# A nanobody against a BFD-like [2Fe-2S]-binding domain

A helical histidine, followed in the sequence by alanines and an isoleucine, marked this site on a BFD-like [2Fe-2S]-binding domain-containing protein from Erysipelotrichales. The binder was a nanobody (VHH) of 126 residues. All structures and outcomes were computed, and none was measured.

Target sequence: MKLEKIQKPDYLKVRHAMIAGARTIEDVKVMTDLDTVEYENDIKAILASICGCKGTSLQQVVTLANEGKTVEEIKEITGTATACGRCIHLLEAVVAAKK

Starting binder: EVQLQASGGGLVQAGGSLRLSCAASGRTSRIVVVAWFRQAPGKEREFVTAIMLKTGYTSYTDSVKGRFTISRDNAKNTVYLEMNSLKPEDTAVYYCATAKYIGADGFIVPEHYQYWGQGTQVTVSS

This is the structural model for those sequences.
Amino acid sequence: MKLEKIQKPDYLKVRHAMIAGARTIEDVKVMTDLDTVEYENDIKAILASICGCKGTSLQQVVTLANEGKTVEEIKEITGTATACGRCIHLLEAVVAAKK
Amino acid sequence: EVQLQASGGGLVQAGGSLRLSCAASGRTSRIVVVAWFRQAPGKEREFVTAIMLKTGYTSYTDSVKGRFTISRDNAKNTVYLEMNSLKPEDTAVYYCATAKYIGADGFIVPEHYQYWGQGTQVTVSS
């Protein structure tokens, strides 16, 4: 995915919020100190994805998790967490919660 | 203004159990995360566990996984730490802390937390 304004520390706030269950821009507004108006487009792009390196969508992973796929199976199917490894914790959280 | 009261510490034998409580009062509606930190003599304060109050998501440092369980009772504005299979290296003053936001380093940096309870001593004899 391509991000326009957001810098790494603020990107990480969104990812940690997602690991902790955030899925909407309203969740990010409540759970972080980010200016969700200023960074709206970047936050929406991050929320829709699980991995910036592979471009895997959150919805792809949720669908596979609900079909009973394991973390390892989803990594093989989508390539998520294979290139950079940074998204493994979010992948695990989504598979455990199935959302 | 948030006030935190940590309690439940004590002296136990190795292999024993304790339950710590962190009761919050004041303006608690803005609390997003509650964490437990601990500090052994001569060491820096270290992260133990955290819970996200909105979602119930929990995180644990590796050395306590499977032995410690964090939970919440929102009606009482209280967070609990159940500590099982205690070891001498768990000996420390345990602190609860709260924050209004998740930081770039997640939950683990003490400087991120705005409100701190007084500590409660946990001593595990060998």

Numbering ran sequentially along each chain, without an antibody scheme. Each design edited the reference, meaning the best binder up to that point, and was compared with it.

## CDR3 beside the target's His16

The complex bearing p.Ile102Ala + p.Gly106Ala was predicted to be far looser than the starting one. Binder Ile102 had packed against target His16, Ala17 and Met31, with a backbone hydrogen bond to Met31, while Gly106 grazed His16. The variant had no reliable placement, perhaps because alanine was too short to fill the space Ile102 had occupied.

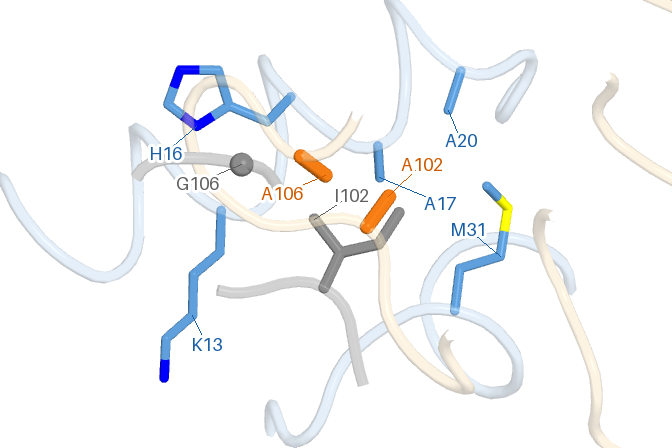
The edits p.Ile102Ala + p.Gly106Ala near target His16, Ala17 and Met31, with old side chains gray, new ones orange and target residues blue. Here and below, any dashes link polar atoms that lie close in one sampled model; the description keeps to bonds found in a majority of the models.

For p.Ile102Val + p.Gly106Phe, predicted binding held steady, and the reference stayed. Valine kept the packing on target His16 and the bond to Met31 but lost the other packing. Phe106 lay against target His16 and Ile19, and its backbone and that of binder Gly103 hydrogen-bonded to His16. These gains may have offset the smaller side chain.

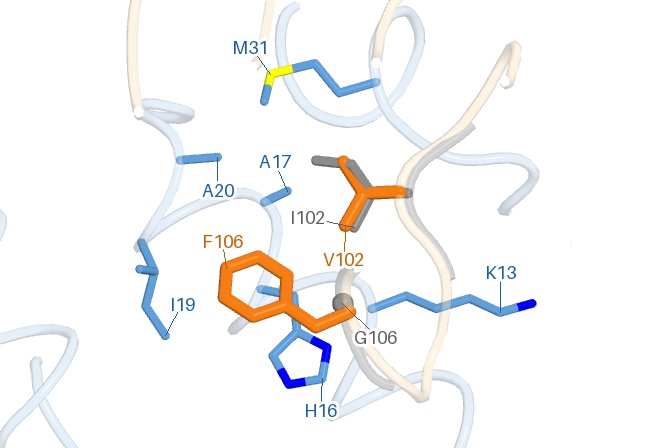
The edits p.Ile102Val + p.Gly106Phe near target His16, Ile19 and Met31.

The pair p.Ile102Asp + p.Gly103Gln was predicted to reduce affinity sharply, and no pose could be trusted. Aspartate brought a charge to a largely nonpolar contact, and glutamine added bulk where glycine had only brushed target Lys13 and His16. Either could have been responsible.

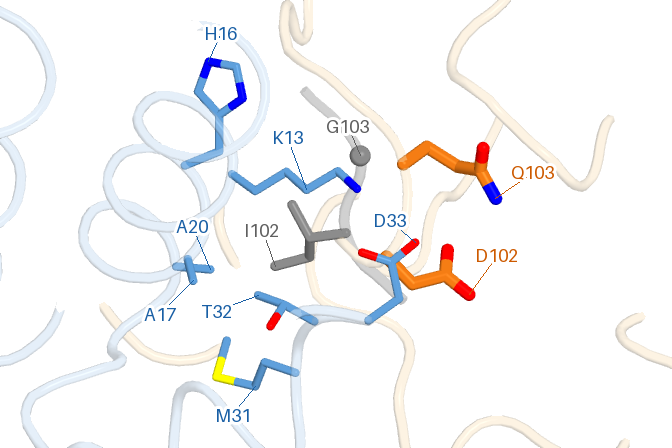
The edits p.Ile102Asp + p.Gly103Gln near target Lys13, His16 and Met31.

## CDR2 around the target's Ala20 and Gly21

The p.Thr55Val + p.Tyr57Glu variant was predicted to bind more tightly and became the reference. Thr55 had touched target Ala20 and Gly21 and hydrogen-bonded to the Ala20 backbone. Valine, similar in shape but nonpolar, packed on target Gly21, Asp27 and Met31. Position 57 traded target Ile19 and Ala20 for Gly21 and a salt bridge to Lys99. Binder Lys54 also reached target Val30 and Met31, and binder Ile102 reached Ala20. The gain could not be assigned to one edit.

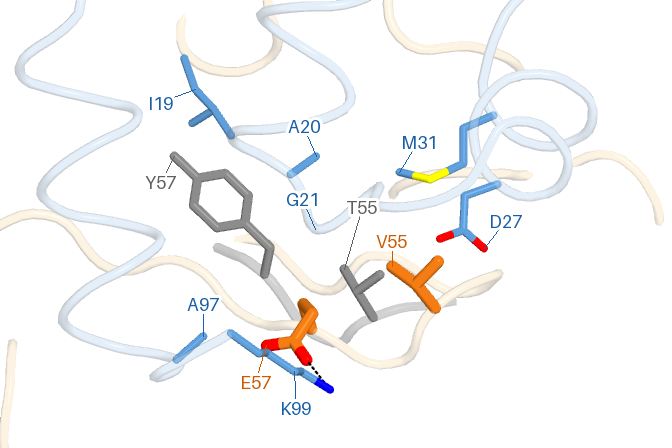
The edits p.Thr55Val + p.Tyr57Glu near target Gly21, Asp27, Met31 and Lys99.

## The loops over the target's Ile19 and Ala20

The computed effect of p.Gly106Asn + p.Phe107Met was strongly unfavorable, leaving no dependable pose. Phe107 had rested on target Ile19 and Ala20, a nonpolar patch that a flexible methionine may have covered less well than a ring. Asparagine also put a polar group beside target His16.

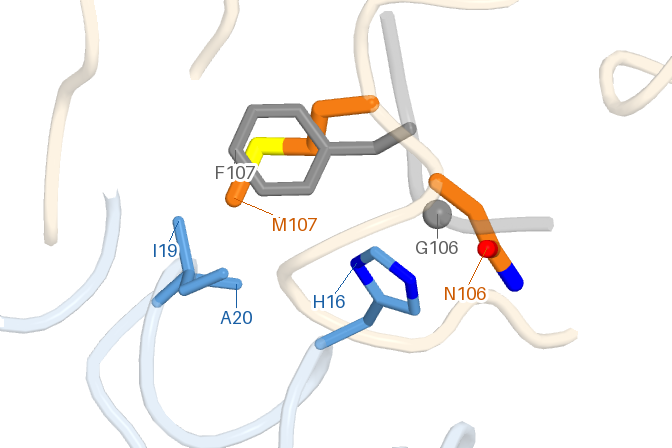
The edits p.Gly106Asn + p.Phe107Met, laid onto the earlier pose, near target His16, Ile19 and Ala20.

With p.Glu57Tyr + p.Phe107Trp, the modelled complex was about as tight as the reference, which was retained. Tyr57 gave up the salt bridge and returned to target Ile19 and Ala20. The larger Trp107 ring covered both and reached His16. Binder Met52, Lys54 and Val55 each lost some packing, so gains and losses may have cancelled.

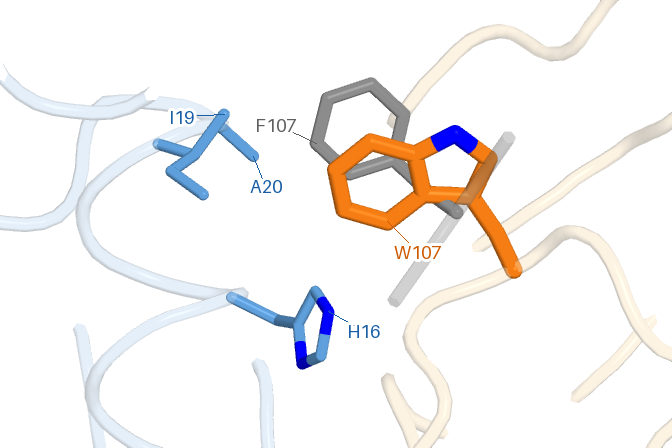
The edit p.Phe107Trp near target His16, Ile19 and Ala20.

For p.Ala104Asp + p.Phe107Leu, predicted binding was much lower, and the binder's position became uncertain. Ala104 had sat against target Pro9, with its backbone bonded to His16. A carboxylate may have fitted poorly there, while leucine removed the ring from target Ile19 and Ala20.

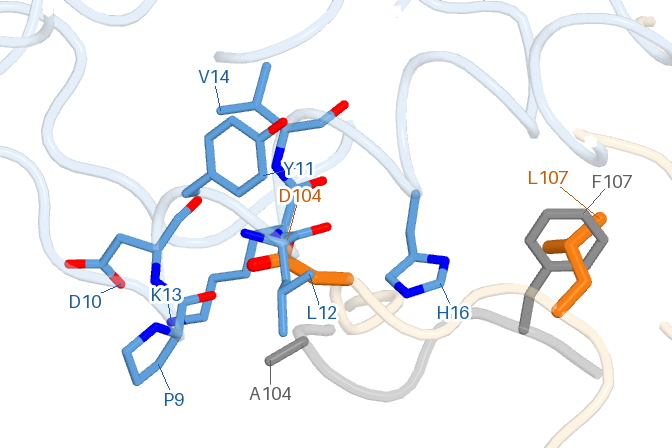
The edits p.Ala104Asp + p.Phe107Leu, laid onto the earlier pose, near target Pro9 and His16.

The combination p.Gly103Pro + p.Phe107Tyr was expected to cut affinity severely and yielded no credible pose. Gly103 had skimmed target Leu12, Lys13 and His16. Proline restricts the backbone and lacks an amide hydrogen, so it may have distorted the loop. Tyrosine kept a ring but added a hydroxyl near a nonpolar patch.

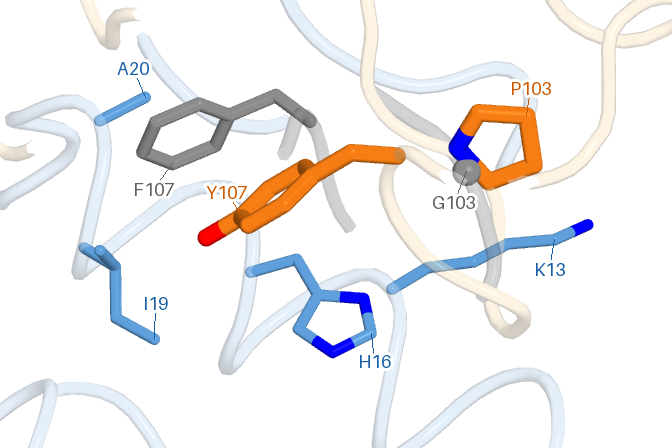
The edits p.Gly103Pro + p.Phe107Tyr near target Lys13, His16, Ile19 and Ala20.

## Around the target's Met31

The p.Lys54Gly + p.Val55Thr variant was predicted to bind far less tightly and could not be placed with confidence. Glycine removed the side chain that had leaned on target Val30 and Met31. Threonine restored a hydroxyl where valine had met target Gly21, Asp27 and Met31. The starting binder had docked with Thr55, so threonine alone seemed an incomplete explanation.

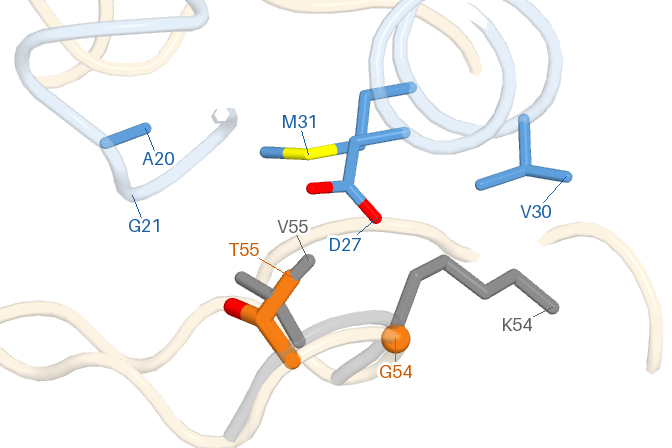
The edits p.Lys54Gly + p.Val55Thr, laid onto the earlier pose, near target Gly21, Val30 and Met31.

In the prediction, p.Val32Ile + p.Tyr101Arg was highly unfavorable. Ile32, in CDR1, still touched target Met31, and Arg101 in CDR3 kept target Thr32 and added Asp33. Binder Lys54 lost target Met31, and binder Ile102 lost Ala20. These modest shifts did not explain so large a drop.

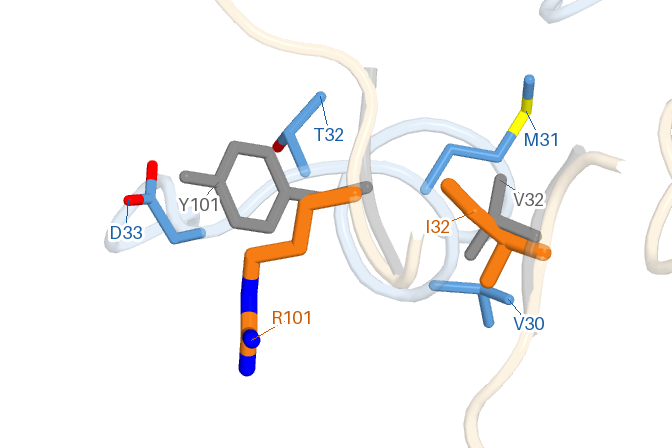
The edits p.Val32Ile + p.Tyr101Arg near target Met31, Thr32 and Asp33.

The complex with p.Ile102Met + p.Phe107Thr was modelled as much looser, with no trustworthy arrangement. Branched Ile102 had fitted among target His16, Ala17, Ala20 and Met31, and Phe107 had covered Ile19 and Ala20. A flexible chain and a small polar residue probably matched this surface poorly.

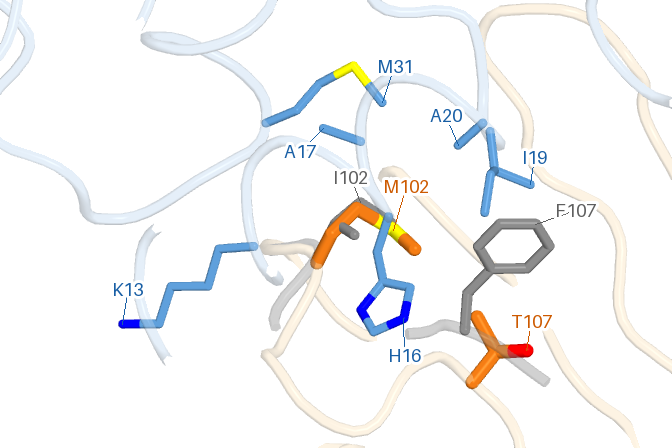
The edits p.Ile102Met + p.Phe107Thr near target His16, Ile19, Ala20 and Met31.

## The flanks, at binder positions 55 to 59 and 101

For p.Glu57Tyr + p.Tyr101Val, predicted binding was higher, and this design became the reference. In place of Gly21 and the Lys99 salt bridge, Tyr57 packed on target Ile19, His89, Glu92 and Ala93 and hydrogen-bonded to His89 and Glu92. Val101 kept target Thr32. Binder Lys54 and Val55 left target Met31, Lys54 moving to Gly21 and Val55 reaching Ala97, while binder Met52 gained Ile19. Tyr57 had not reached the His89 helix in earlier designs, so the smaller residue at 101 may have let the binder shift.

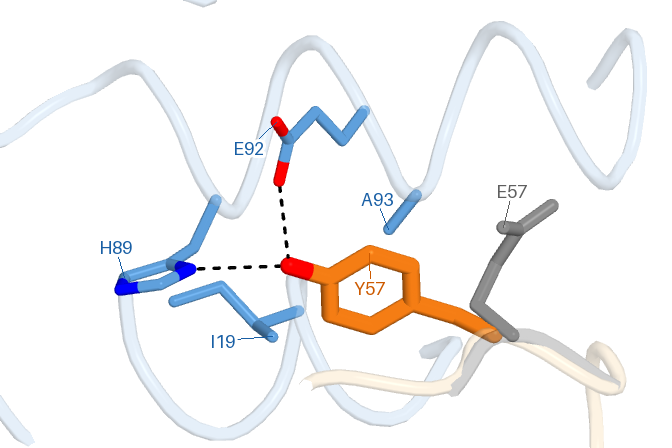
The edit p.Glu57Tyr, with the old binder laid onto the new pose, near target Ile19, His89, Glu92 and Ala93.

Against this reference, p.Val55Asn + p.Ser59Asp was predicted to reduce affinity greatly. Asn55 kept target Gly21 and bonded to the Ile19 backbone but lost Ala97. Ser59 had grazed target His89, whereas aspartate found no stable partner. Binder Met52, Asp105 and Phe107 lost their contacts with target Ile19, His16 and His89, respectively. The new hydrogen bond apparently could not compensate.

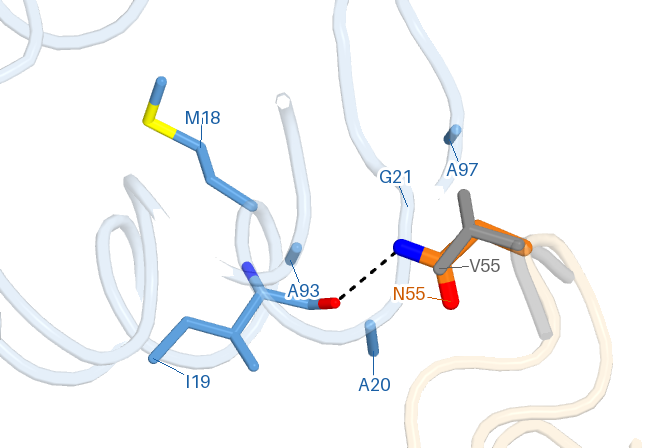
The edit p.Val55Asn near target Ile19, Gly21 and Ala97.

The p.Tyr57Val + p.Val101Ser variant was expected to bind less tightly. Val57 touched only target Ala20 and Gly21, while Ser101 kept Thr32. Binder Lys54 and Val55 slid back toward target Val30 and Met31. The likely cost was the tyrosine's packing and hydrogen bonds along the His89 helix, though the serine was not tested separately.

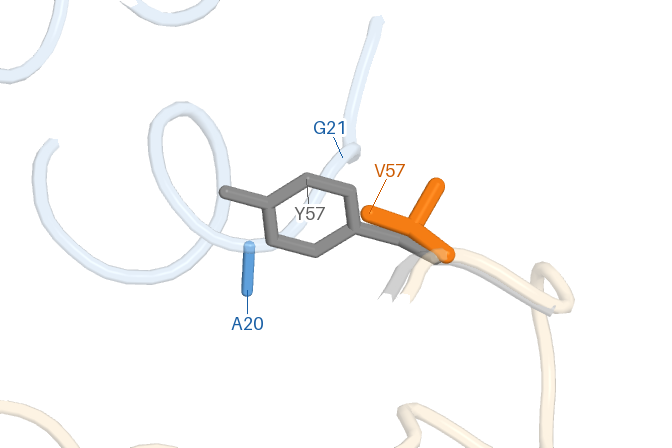
The edit p.Tyr57Val, with the old binder laid onto the new pose, near target Ala20 and Gly21.

## CDR1 and the CDR3 backbone

The computed effect of p.Arg30Leu + p.Asp105Ser was very unfavorable. Arg30 had only brushed target Val30, and leucine made no lasting contact. Ser105 lost the backbone hydrogen bond to target His16, and binder Phe107 lost His89. Since that bond came from the backbone, the aspartate side chain may have helped by shaping the loop.

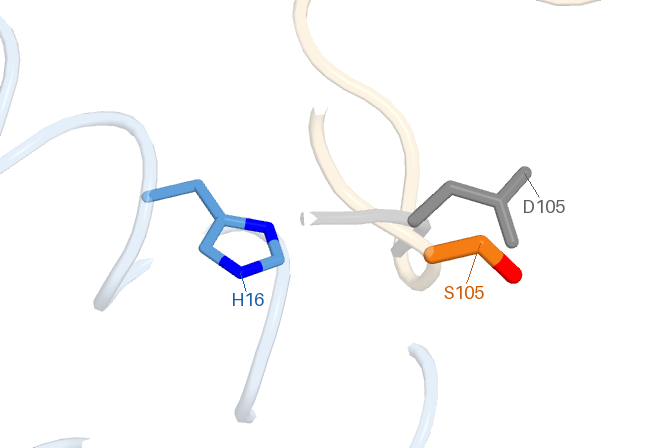
The edit p.Asp105Ser near target His16.

The complex bearing p.Ile102Thr + p.Gly103Tyr was predicted to be far looser than the reference. Thr102 kept isoleucine's contacts and added hydrogen bonds to the backbone of target Lys13 and Ala17. Tyr103 kept its backbone bond to target His16. However, binder Met52, Asp105 and Phe107 again lost their contacts with target Ile19, His16 and His89, suggesting that extra polarity or bulk had disturbed the wider fit.

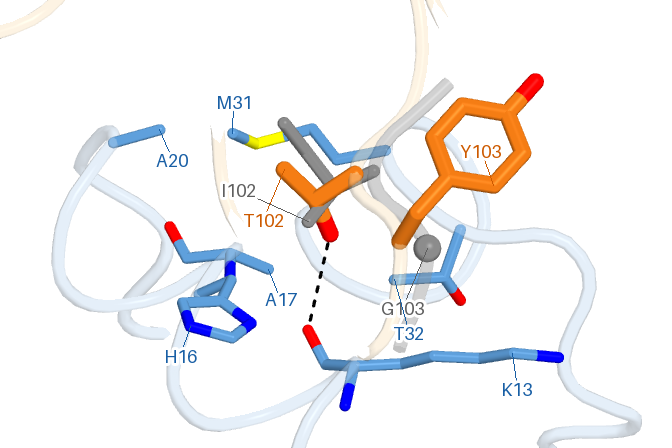
The edits p.Ile102Thr + p.Gly103Tyr near target Lys13, His16, Ala17 and Met31.

## The resulting interface

The best design carried p.Thr55Val + p.Tyr101Val relative to the start, position 57 having returned to tyrosine. It was predicted to bind far better than the starting binder, with a confidently modelled interface.

Final binder: EVQLQASGGGLVQAGGSLRLSCAASGRTSRIVVVAWFRQAPGKEREFVTAIMLKVGYTSYTDSVKGRFTISRDNAKNTVYLEMNSLKPEDTAVYYCATAKVIGADGFIVPEHYQYWGQGTQVTVSS

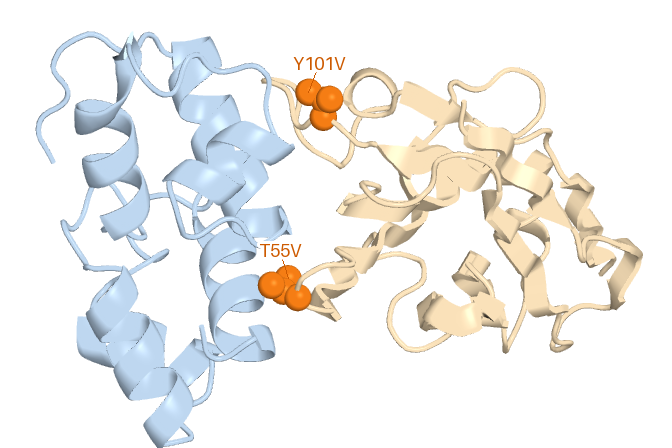
The whole final complex, with the target pale blue, the binder pale orange and side chains that differ from the start as orange spheres.

Because edits came in pairs, preferences at single positions remained inferences. The predictions favored a CDR3 whose backbone at Gly103, Ala104 and Asp105 hydrogen-bonded to target His16. That loop did best with a branched nonpolar residue at 102, against target His16 and Ala17, and phenylalanine at 107, over target Ile19. Valine at 102 and tryptophan at 107 were each tolerated alongside another edit.

On the flanks, the predictions favored nonpolar Val55 against target Gly21 and Ala97, and Tyr57, whose ring and hydroxyl suited target His89 and Glu92, together with a compact Val101 by target Thr32. Binder Val32, Met52 and Lys54 supplied supporting packing.

The predictions argued against polar, tiny or unbranched residues at 102, replacing Gly103, adding charge at 104, removing the ring at 107 and putting polar residues at 55. Added hydrogen bonds brought no predicted benefit when the surrounding packing was lost.